Target: spore coat protein U/FanG domain-containing protein, from Psychrobacter urativorans

Target sequence: MTFNKTLLTATMLTLGGFAAMTGANAADALAGGFNVDLEVEATCVINTGTGDIDLGKTLAGAGASTAALGTEIILNCSKGAVYAISLVPTGANVDGTGVMLGGTGTLEEVAYKLTTDAAGLVPWGGTGNTVGGTALLYATDIKNTVYATVTGSADVSPSTYTDAVVINVSY

Starting binder, the first template: DEDIPFLELPFELKKPNWRQISVARLPVRSEEQKEAYIKIFEKYKKKMEKAKSKEEVQKLLNEFAKELGKNQ

Folding the sequences together gives this model.
């Protein structure tokens, strides 16, 4: 139908074509670009330089120790991360107290505690007893010294007494 | 030679409202002990992935550490 096509097509083409022909206005010109996007995720890692605490040797029947030995717990966290370090010894007390276990078929234990200070006064454990801060740069090591002190009697069977402390970092 | 081999068991948890990492570094004195540690770790990893709060994760970490201790 040529008459209908000519009249309505011109109006619809002008309206639709006008929108298409106005595609070169300032708003349409801005639509011709693309973005480059990067998301940097927050992360923390426990550095392999984190050491063990070796309390050495003692004689059976020795009482609780007043001397603490320490090591560094080393983290690397994304800039601005607000981290909290909790320690989970066997015994699982939030006050950082735990037990070291013998391996010779005995269930004997040597009690000990984890602290933030060499004097053994400030507990380092779970909720309410964590160590935290705000990271500067990921490449900057975050170093916190943990100390262990024997609190129980060493009147146990001769053996090596060990506890594998789980390190947990929330951020 | 005279050093005891170690097994590191790292874990990462990404939740909508918090993140965490944990690691246990365990002396391995036998293949049976190593297998026990890995089995315990996989059990608690699955439980922690389902946890709904930091408090629940802390409880699970405590249980995990206790079970590891029985095998040291």
């Amino acid at each position: 139908m040529t008459f209908n096509k000519t009249l309505l097509t011109a109006t619809m083409l002008t309206l639709g074509g006008f929108a298409a022909m106005t595609g070169a206005n300032a708003a349409d010109a801005l639509a011709g670009g693309f973005n480059v996007d990067l998301e940097v995720e927050a992360t923390c890692v426990i550095n392999t330089g984190t050491g063990d605490i070796d309390l050495g040797k003692t004689l059976a029947g020795a009482g609780a120790s007043t001397a603490a030995l320490g090591t560094e717990i080393i983290l690397n966290c994304s800039k601005g991360a607000v981290y909290a370090i909790s320690l989970v010894p066997t015994g699982a007390n939030v006050d950082g107290t735990g037990v070291m276990l013998g391996g010779t078929g005995t269930l004997e234990e040597v009690a000990y505690k984890l602290t933030t200070d060499a004097a053994g006064l400030v507990p380092w454990g779970g909720t309410g007893n964590t160590v935290g801060g705000t990271a500067l740069l990921y490449a900057t090591d975050i170093k916190n010294t943990v100390y262990a002190t024997v609190t129980g009697s060493a009147d146990v069977s001769p053996s090596t007494y060990t506890d594998a402390v789980v390190i947990n970092v929330s951020y | 030679d005279e050093d005891i081999p170690f097994l590191e068991l790292p874990f990462e948890l990404k939740k909508p409202n918090w993140r965490q990492i944990s690691v246990a570094r365990l002396p391995v004195r036998s293949e049976e002990q190593k297998e026990a540690y890995i089995k315990i770790f996989e059990k608690y990893k699955k439980k922690m992935e389902k946890a709904k709060s930091k408090e629940e994760v802390q409880k699970l970490l405590n249980e995990f550490a206790k079970e590891l201790g029985k095998n040291q």

Everything below, structures and effects on binding alike, is computed by a structure prediction model; nobody has measured binding in the laboratory.

### Gln20 to Tyr with Gly69 to Trp

Is the mutant carrying Gln20 to Tyr and Gly69 to Trp an improvement over the template for binding the target?

Prediction: No, it's a step backward, and a large one. In the template, the binder's Gln20 sits on its second strand, where it hydrogen-bonds to the target's Asn168 and packs against Ser170. Gly69, on the second helix, only grazes the target's Thr90 and Leu101. With both mutations in place, the model no longer settles on a pose it trusts, so there are no new contacts to read. Two much larger aromatic side chains may be hard to fit here, but the pair can't say which one matters more. The template stays unchanged.

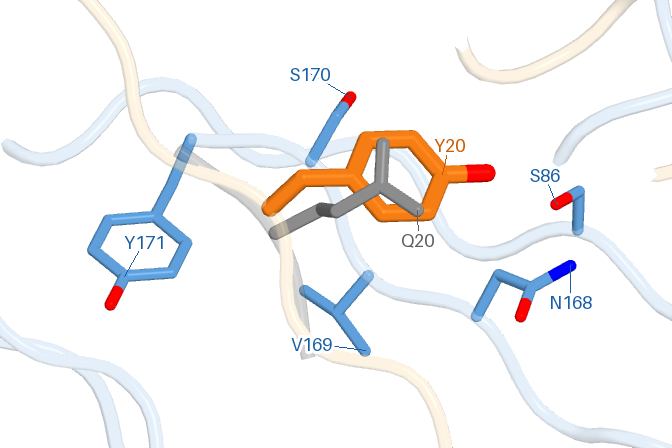
Close-up of Gln20 to Tyr near the target's Ser86, Asn168, Val169, Ser170 and Tyr171, with the old side chain in gray, the new one in orange and the target's residues in blue. In every panel, a dashed line is a polar contact in that particular model; the text goes by what most predictions agree on, which may be fewer bonds.

### Arg19 to Lys with Ser22 to Thr

Could Arg19 to Lys and Ser22 to Thr, made together, cost the binder some of its grip on the target?

Prediction: Yes, the grip loosens. Both residues lie on the binder's second strand. Arg19 packs on the target's Tyr171, pairs with it backbone to backbone, and uses its side chain to hydrogen-bond to the backbone of Ala42. Lys19 keeps all three contacts in the model. Ser22 packs on the target's Asn168, while Thr22 hydrogen-bonds to it instead. The binder's Gln58 and Ala65 even pick up contacts with Gly126 and Val88. The listed contacts therefore don't explain the predicted loss. Neither mutation is kept.

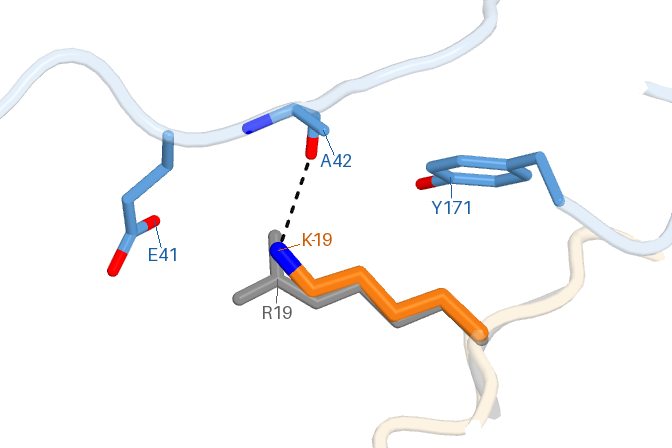
Close-up of Arg19 to Lys beside the target's Glu41, Ala42 and Tyr171.

### Val23 to Trp with Ala65 to Tyr

I'd welcome your opinion on whether Val23 to Trp plus Ala65 to Tyr pushes the affinity of the binder up or down.

Prediction: Down, by a large margin. Val23 is in the middle of the binder's second strand, packing on the target's Ile46 and pairing backbone to backbone with Ile167. Ala65, on the second helix, lightly touches Val88, Pro89, Thr90 and Val166. The mutant yields no pose the model stands behind. Both new side chains are far bulkier than the ones they replace, which may be the trouble, though the two mutations aren't separated here. The template carries on as before.

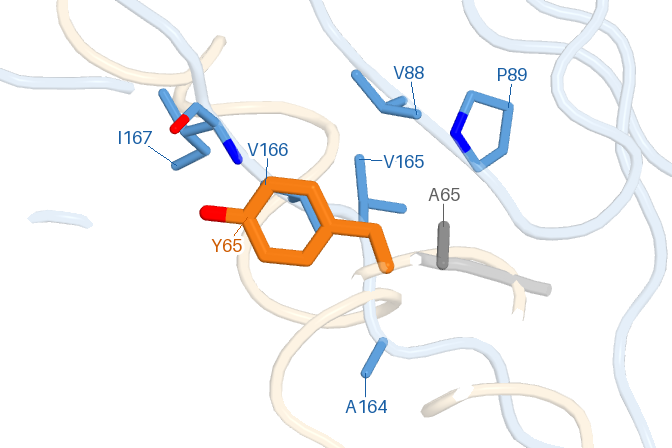
Close-up of Ala65 to Tyr, laid onto the earlier design's pose, near the target's Val88, Pro89, Ala164, Val165, Val166 and Ile167.

### Arg19 to Lys, Ser22 to Thr and Lys54 to Val

How would Arg19 to Lys, Ser22 to Thr and Lys54 to Val together change the binder's engagement with the target?

Prediction: They weaken engagement. This is the earlier Lys19 and Thr22 pair with a third mutation on the second helix. Lys19 again holds the target's Ala42 and Tyr171 as Arg19 does, and Thr22 again trades packing on Asn168 for a hydrogen bond. Lys54 has only a passing contact with the target's Ser170, and Val54 has no lasting one. So the third mutation brings no visible compensation, but the contacts still leave the size of the drop unexplained. The template is still the starting design.

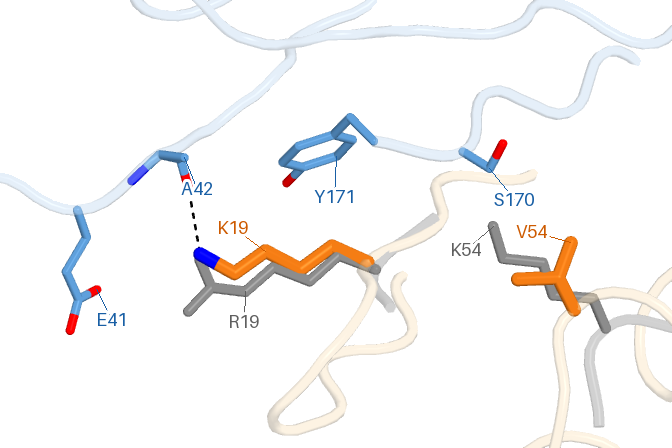
Close-up of Arg19 to Lys and Lys54 to Val with the target's Glu41, Ala42, Ser170 and Tyr171.

### Val23 to Trp with Gln72 to Ser

Is the mutant with Val23 to Trp and Gln72 to Ser better than the template at binding the target?

Prediction: No, it's a large step backward. Gln72 is the binder's last residue, in a loose tail that brushes the target's Thr90, Gly103, Thr162, Asp163 and Ala164. Val23 is the strand residue that packs on the target's Ile46. Once more the model finds no reliable placement for the mutant. Trp23 is now present in two failed mutants with different partners, which makes its bulk a reasonable suspect, though not a proven one. Nothing is carried forward.

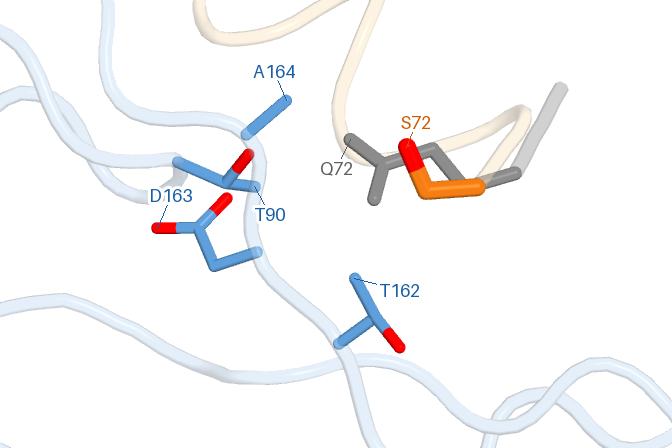
Close-up of Gln72 to Ser, laid onto the earlier design's pose, near the target's Thr90, Thr162, Asp163 and Ala164.

### Gln20 to Thr, Asn62 to Val and Gln72 to Leu

Could Gln20 to Thr, Asn62 to Val and Gln72 to Leu cost the binder some of its grip on the target?

Prediction: No, the grip tightens. On the second strand, Thr20 keeps the hydrogen bond to the target's Asn168 and adds one to the backbone of Val169, while giving up packing on Ser170. On the second helix, Asn62 leaves its contacts with the target's Ala92, and Val62 packs on Val88 instead. At the tail, Leu72 packs on Asp163 and Ala164, where Gln72 only brushed past. Greasier side chains at 62 and 72 plausibly suit their nonpolar neighbors, but the three mutations share the credit. All three join the template.

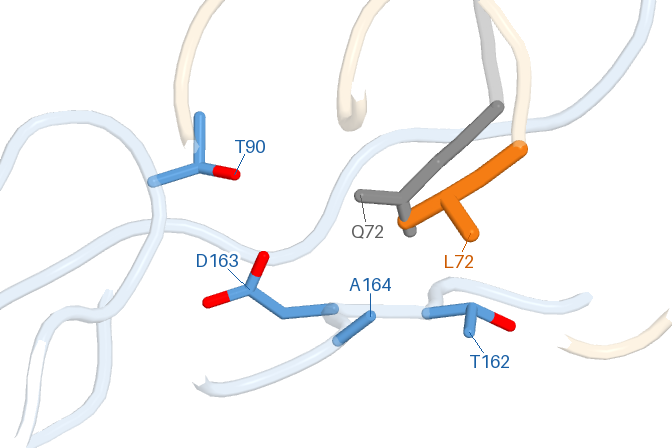
Close-up of Gln72 to Leu with the target's Thr90, Thr162, Asp163 and Ala164.

### Lys14 to Phe, Arg25 to His and Leu72 to Ile

Starting from the new template, do Lys14 to Phe, Arg25 to His and Leu72 to Ile push the binder's affinity up or down?

Prediction: Down. Lys14, on the binder's first strand, forms a salt bridge with the target's Glu41 and hydrogen-bonds to the backbone of Ala42; Phe14 merely skims Tyr171. Arg25, on the second strand, forms a salt bridge with the target's Asp52, and His25 leaves only a faint contact there. Ile72 keeps Leu72's packing on Asp163 and Ala164 and adds Thr162. The likeliest reason for the drop is the loss of two charge pairs, though the mutations aren't tested apart. The template keeps Lys14, Arg25 and Leu72.

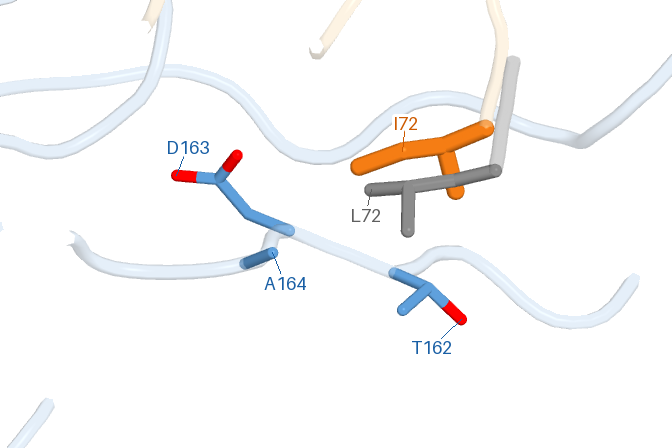
Close-up of Leu72 to Ile with the target's Thr162, Asp163 and Ala164.

### Leu61 to Asn with Leu72 to Thr

How would Leu61 to Asn and Leu72 to Thr change the binder's engagement with the target?

Prediction: They weaken engagement greatly. Leu61, on the second helix, packs on the target's Val88 and Asn168; Asn61 keeps only Asn168, through a hydrogen bond. Thr72 gives up Leu72's packing on Asp163 and Ala164 for packing on Thr162 and a backbone pairing with Thr104. Elsewhere, the binder's Thr20 loses its hydrogen bonds to Asn168 and to the backbone of Val169. Replacing two nonpolar side chains with polar ones probably costs greasy contact, but which change does more is open. Neither is adopted.

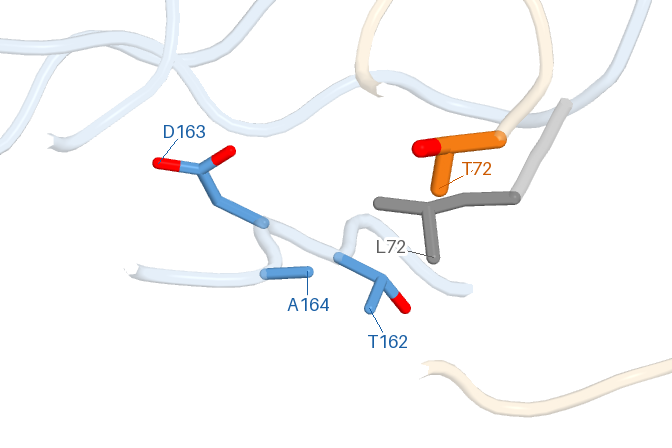
Close-up of Leu72 to Thr with the target's Thr162, Asp163 and Ala164.

### Thr20 to Ala, Leu26 to Gly and Gln58 to Asn

Is the mutant with Thr20 to Ala, Leu26 to Gly and Gln58 to Asn an improvement over the template?

Prediction: No, it's a step backward, and a large one. Thr20 provides the hydrogen bonds to the target's Asn168 and to the backbone of Val169. Leu26, near the end of the second strand, lightly touches Ala164, and Gln58, on the second helix, lightly touches Ser86, Val88, Gly126 and Asn168. The model can't place this mutant with any assurance. Ala20 has no side-chain group able to make Thr20's hydrogen bonds, which may contribute, but three side chains shrink at once. The template is unaltered.

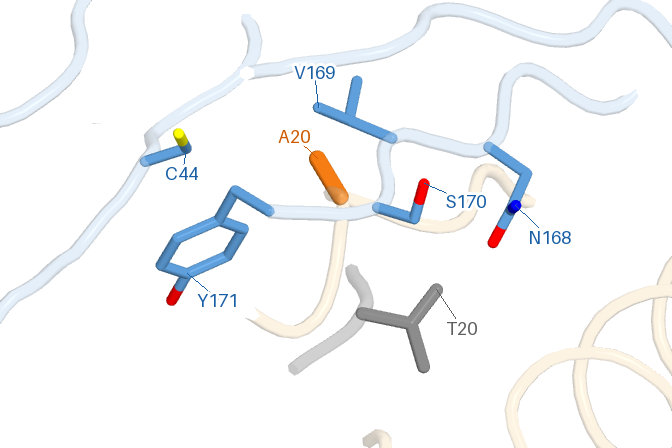
Close-up of Thr20 to Ala, laid onto the earlier design's pose, near the target's Cys44, Asn168, Val169, Ser170 and Tyr171.

### Glu8 to Asn with Ile21 to Val

Could Glu8 to Asn and Ile21 to Val cost the binder some of its grip on the target?

Prediction: No, the grip stays about as before. Glu8, on the first strand, packs on the target's Thr48, and Asn8 makes no lasting contact. Ile21, on the second strand, packs on the target's Cys44, Val45, Ile46 and Val169 and pairs backbone to backbone with Val169. Val21 keeps all of that except the packing on Val45. Val is only slightly smaller than Ile and just as nonpolar, which fits the small change. With no gain to show, the pair isn't carried forward.

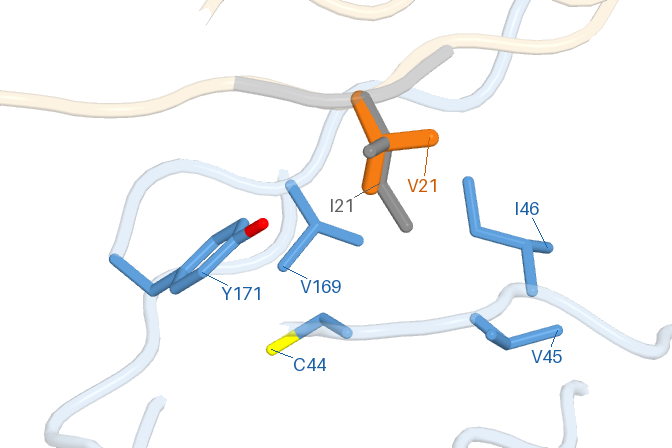
Close-up of Ile21 to Val with the target's Cys44, Val45, Ile46, Val169 and Tyr171.

### Val23 to Ile with Ala24 to Trp

What is your opinion: do Val23 to Ile and Ala24 to Trp push the affinity up or down?

Prediction: Down, and by a lot. Locally, the contacts look richer. Ile23 keeps Val23's packing on the target's Ile46 and its backbone pairing with Ile167, and adds packing on Ile167. Trp24 packs on Val166, which Ala24 hardly reaches. But other binder residues let go: Glu8 leaves Thr48, Phe64 leaves Val166 and Ala65 leaves Val88. One reading is that the large Trp24 displaces its neighbors, though the mutant can't separate it from Ile23. The template keeps Val23 and Ala24.

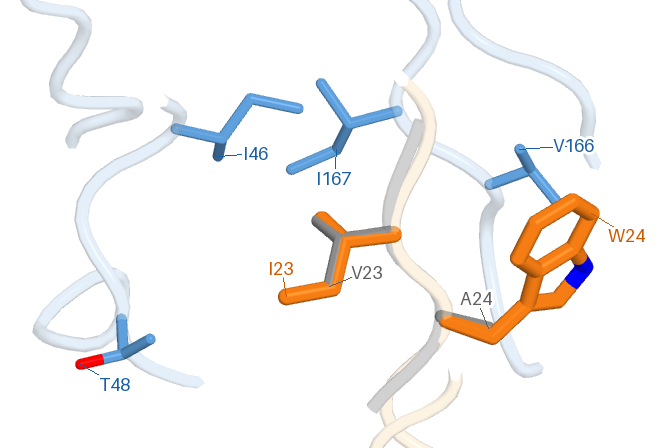
Close-up of Val23 to Ile and Ala24 to Trp with the target's Ile46, Thr48, Val166 and Ile167.

### Ile21 to Val with Ala24 to Val

How would Ile21 to Val and Ala24 to Val change the binder's engagement with the target?

Prediction: They strengthen engagement. Val21 again packs on the target's Cys44, Ile46 and Val169 and keeps its backbone pairing. Val24 packs on Ala164 and Val166, where Ala24 makes only slight contact, and the binder's Leu26 now packs on Ala164 too. Ala65 loses its contact with Val88. The added nonpolar surface at 24 is a plausible source of the gain, since Val21 appears in an earlier mutant without one, but that mutant also carries Asn8. Both mutations enter the template.

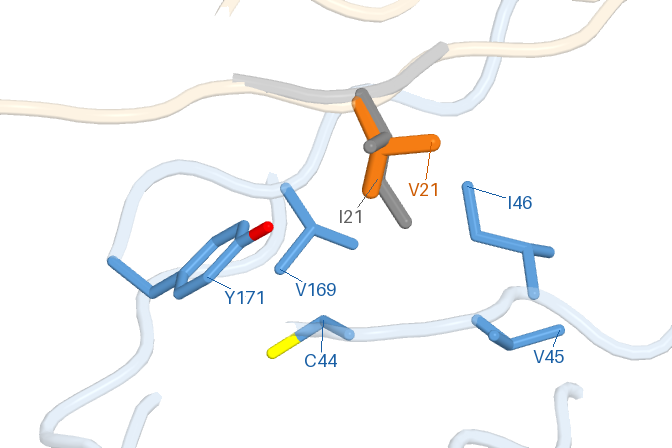
Close-up of Ile21 to Val with the target's Cys44, Val45, Ile46, Val169 and Tyr171.

### Lys14 to Arg with Pro27 to Asp

Is the mutant with Lys14 to Arg and Pro27 to Asp better than the updated template?

Prediction: No, it's on par. In this template, Lys14 hydrogen-bonds to the backbone of the target's Ala42 and packs on Thr43. Arg14 keeps the bond to Ala42, forms a salt bridge with Glu41 and hydrogen-bonds to Tyr171, but no longer packs on Thr43. Residue 27, at the end of the second strand, has no lasting target contact as either Pro or Asp. Arg and Lys are both positively charged, so similar behavior is unsurprising; why the extra contacts bring no gain is unclear. The template keeps Lys14 and Pro27.

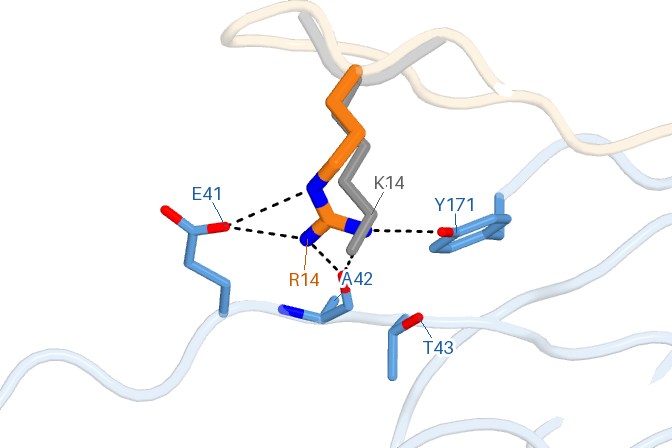
Close-up of Lys14 to Arg with the target's Glu41, Ala42, Thr43 and Tyr171.

### Arg19 to Lys with Ser22 to Thr, in the current template

Could Arg19 to Lys and Ser22 to Thr cost this later template some of its grip on the target?

Prediction: No, the grip stays about as before. Lys19 keeps the packing on the target's Tyr171 and the backbone pairing with it, but not the packing on Ala42. Thr22 again hydrogen-bonds to Asn168 in place of packing. Around them, Lys14 and Thr20 lose hydrogen bonds, while Thr20 gains packing on Ser170 and Val23 gains packing on Ile167. The same pair lowers the prediction in the starting design, so its effect seems to depend on the surrounding sequence. The template doesn't change.

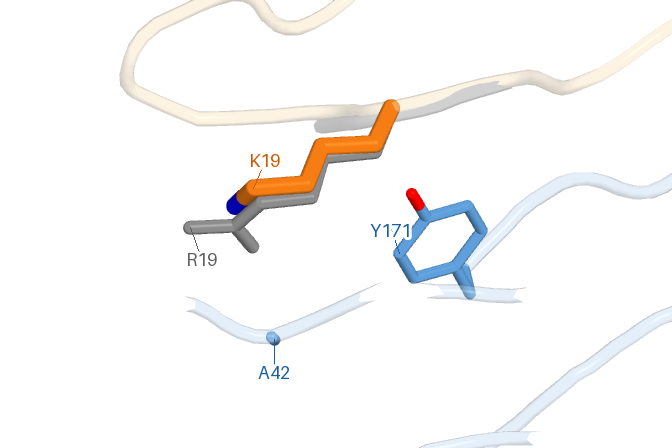
Close-up of Arg19 to Lys with the target's Ala42 and Tyr171.

### Lys54 to Val with Gln58 to Met

Do Lys54 to Val and Gln58 to Met push the binder's affinity up or down?

Prediction: Neither direction, it seems. Both sit on the second helix. Val54 packs on the target's Ser170, which Lys54 only grazes. Gln58 hydrogen-bonds to Ser86 and Asn168, and Met58 packs on the same two residues. The binder's Ser22 also gains a hydrogen bond to Asn168, and Leu61 gains packing on Val166. Polar contacts given up at 58 may offset nonpolar ones gained, leaving little net change. Neither mutation is kept.

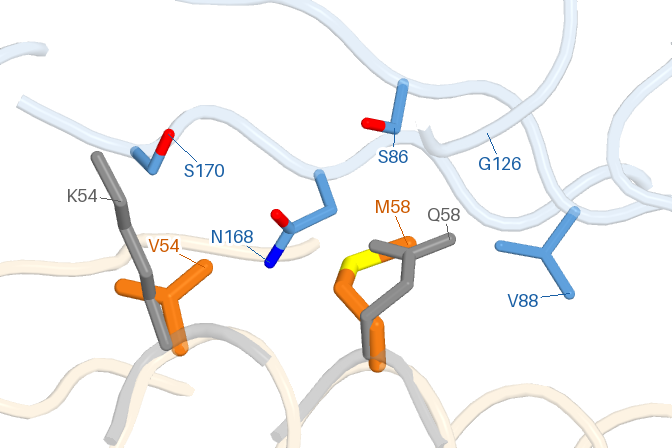
Close-up of Gln58 to Met and Lys54 to Val with the target's Ser86, Val88, Gly126, Asn168 and Ser170.

### Arg19 to Lys with Gln58 to Met

How would Arg19 to Lys and Gln58 to Met change the binder's engagement with the target?

Prediction: They leave engagement about unchanged. Lys19 holds on to the target's Tyr171 by packing and backbone pairing, without Arg19's packing on Ala42. Met58 once more replaces hydrogen bonds to Ser86 and Asn168 with packing on both. Ser22 switches from packing on Asn168 to hydrogen-bonding with it, and Leu61 adds Val166. Lys19 retains the positive charge of Arg19, in keeping with a mild effect. The template stands.

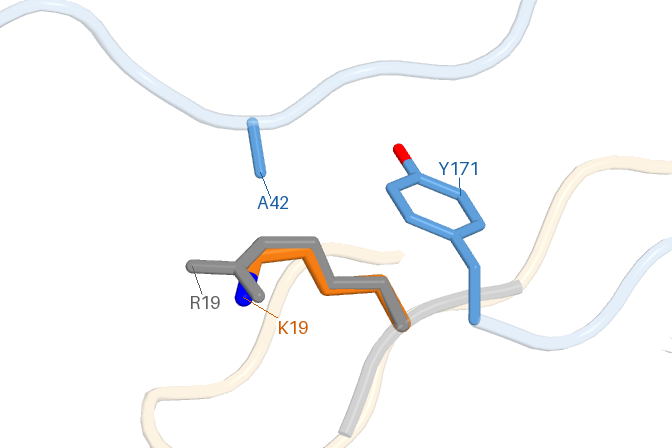
Close-up of Arg19 to Lys with the target's Ala42 and Tyr171.

### The leading design

Which design leads after all of these mutants?

Prediction: The template that carries Gln20 to Thr, Ile21 to Val, Ala24 to Val, Asn62 to Val and Gln72 to Leu. It is predicted to bind far better than the starting design, and the model is confident of its interface.

Final binder sequence: DEDIPFLELPFELKKPNWRTVSVVRLPVRSEEQKEAYIKIFEKYKKKMEKAKSKEEVQKLLVEFAKELGKNL

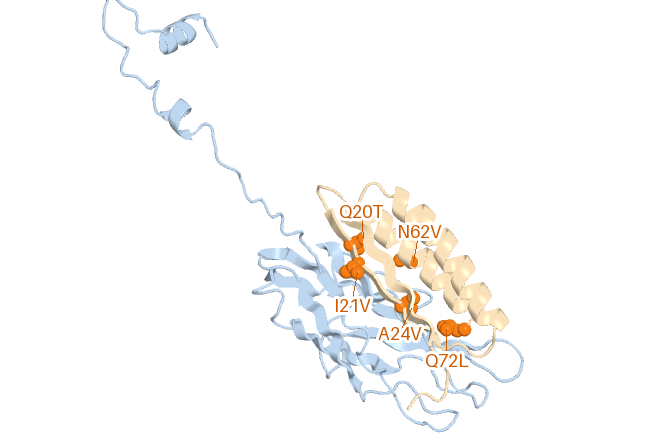
The whole final complex, with the target in pale blue, the binder in pale orange and the side chains that differ from the start as orange spheres.

### What this target wants from a binder

Which positions carry the interface, and what does each need?

Prediction: The binder's second strand does most of the work. The predictions favor compact nonpolar side chains at 21, 23 and 24, facing target residues such as Cys44, Ile46 and Val166. Val or Ile seems to serve at 21. Thr suits 20, where it can hydrogen-bond to Asn168 and the backbone of Val169.

Positive charge fits the edges: Lys or Arg at 14 near Glu41, and Arg at 25 opposite Asp52. Position 19 accepts Arg or Lys in the later template, though Lys arrives with a loss in the earlier one. On the second helix, nonpolar residues suit 61 and 62, and 58 tolerates Gln or Met. At the tail, Leu at 72 rests on Asp163.

What should a designer avoid? The predictions speak against large aromatics on the second strand: Tyr20, Trp23 and Trp24 all occur in mutants that fall far behind. They also give reason for caution about losing charge at 14 and 25, or nonpolar surface at 61 and 72. Every mutant here combines mutations, so these are leanings to test one at a time, not settled rules.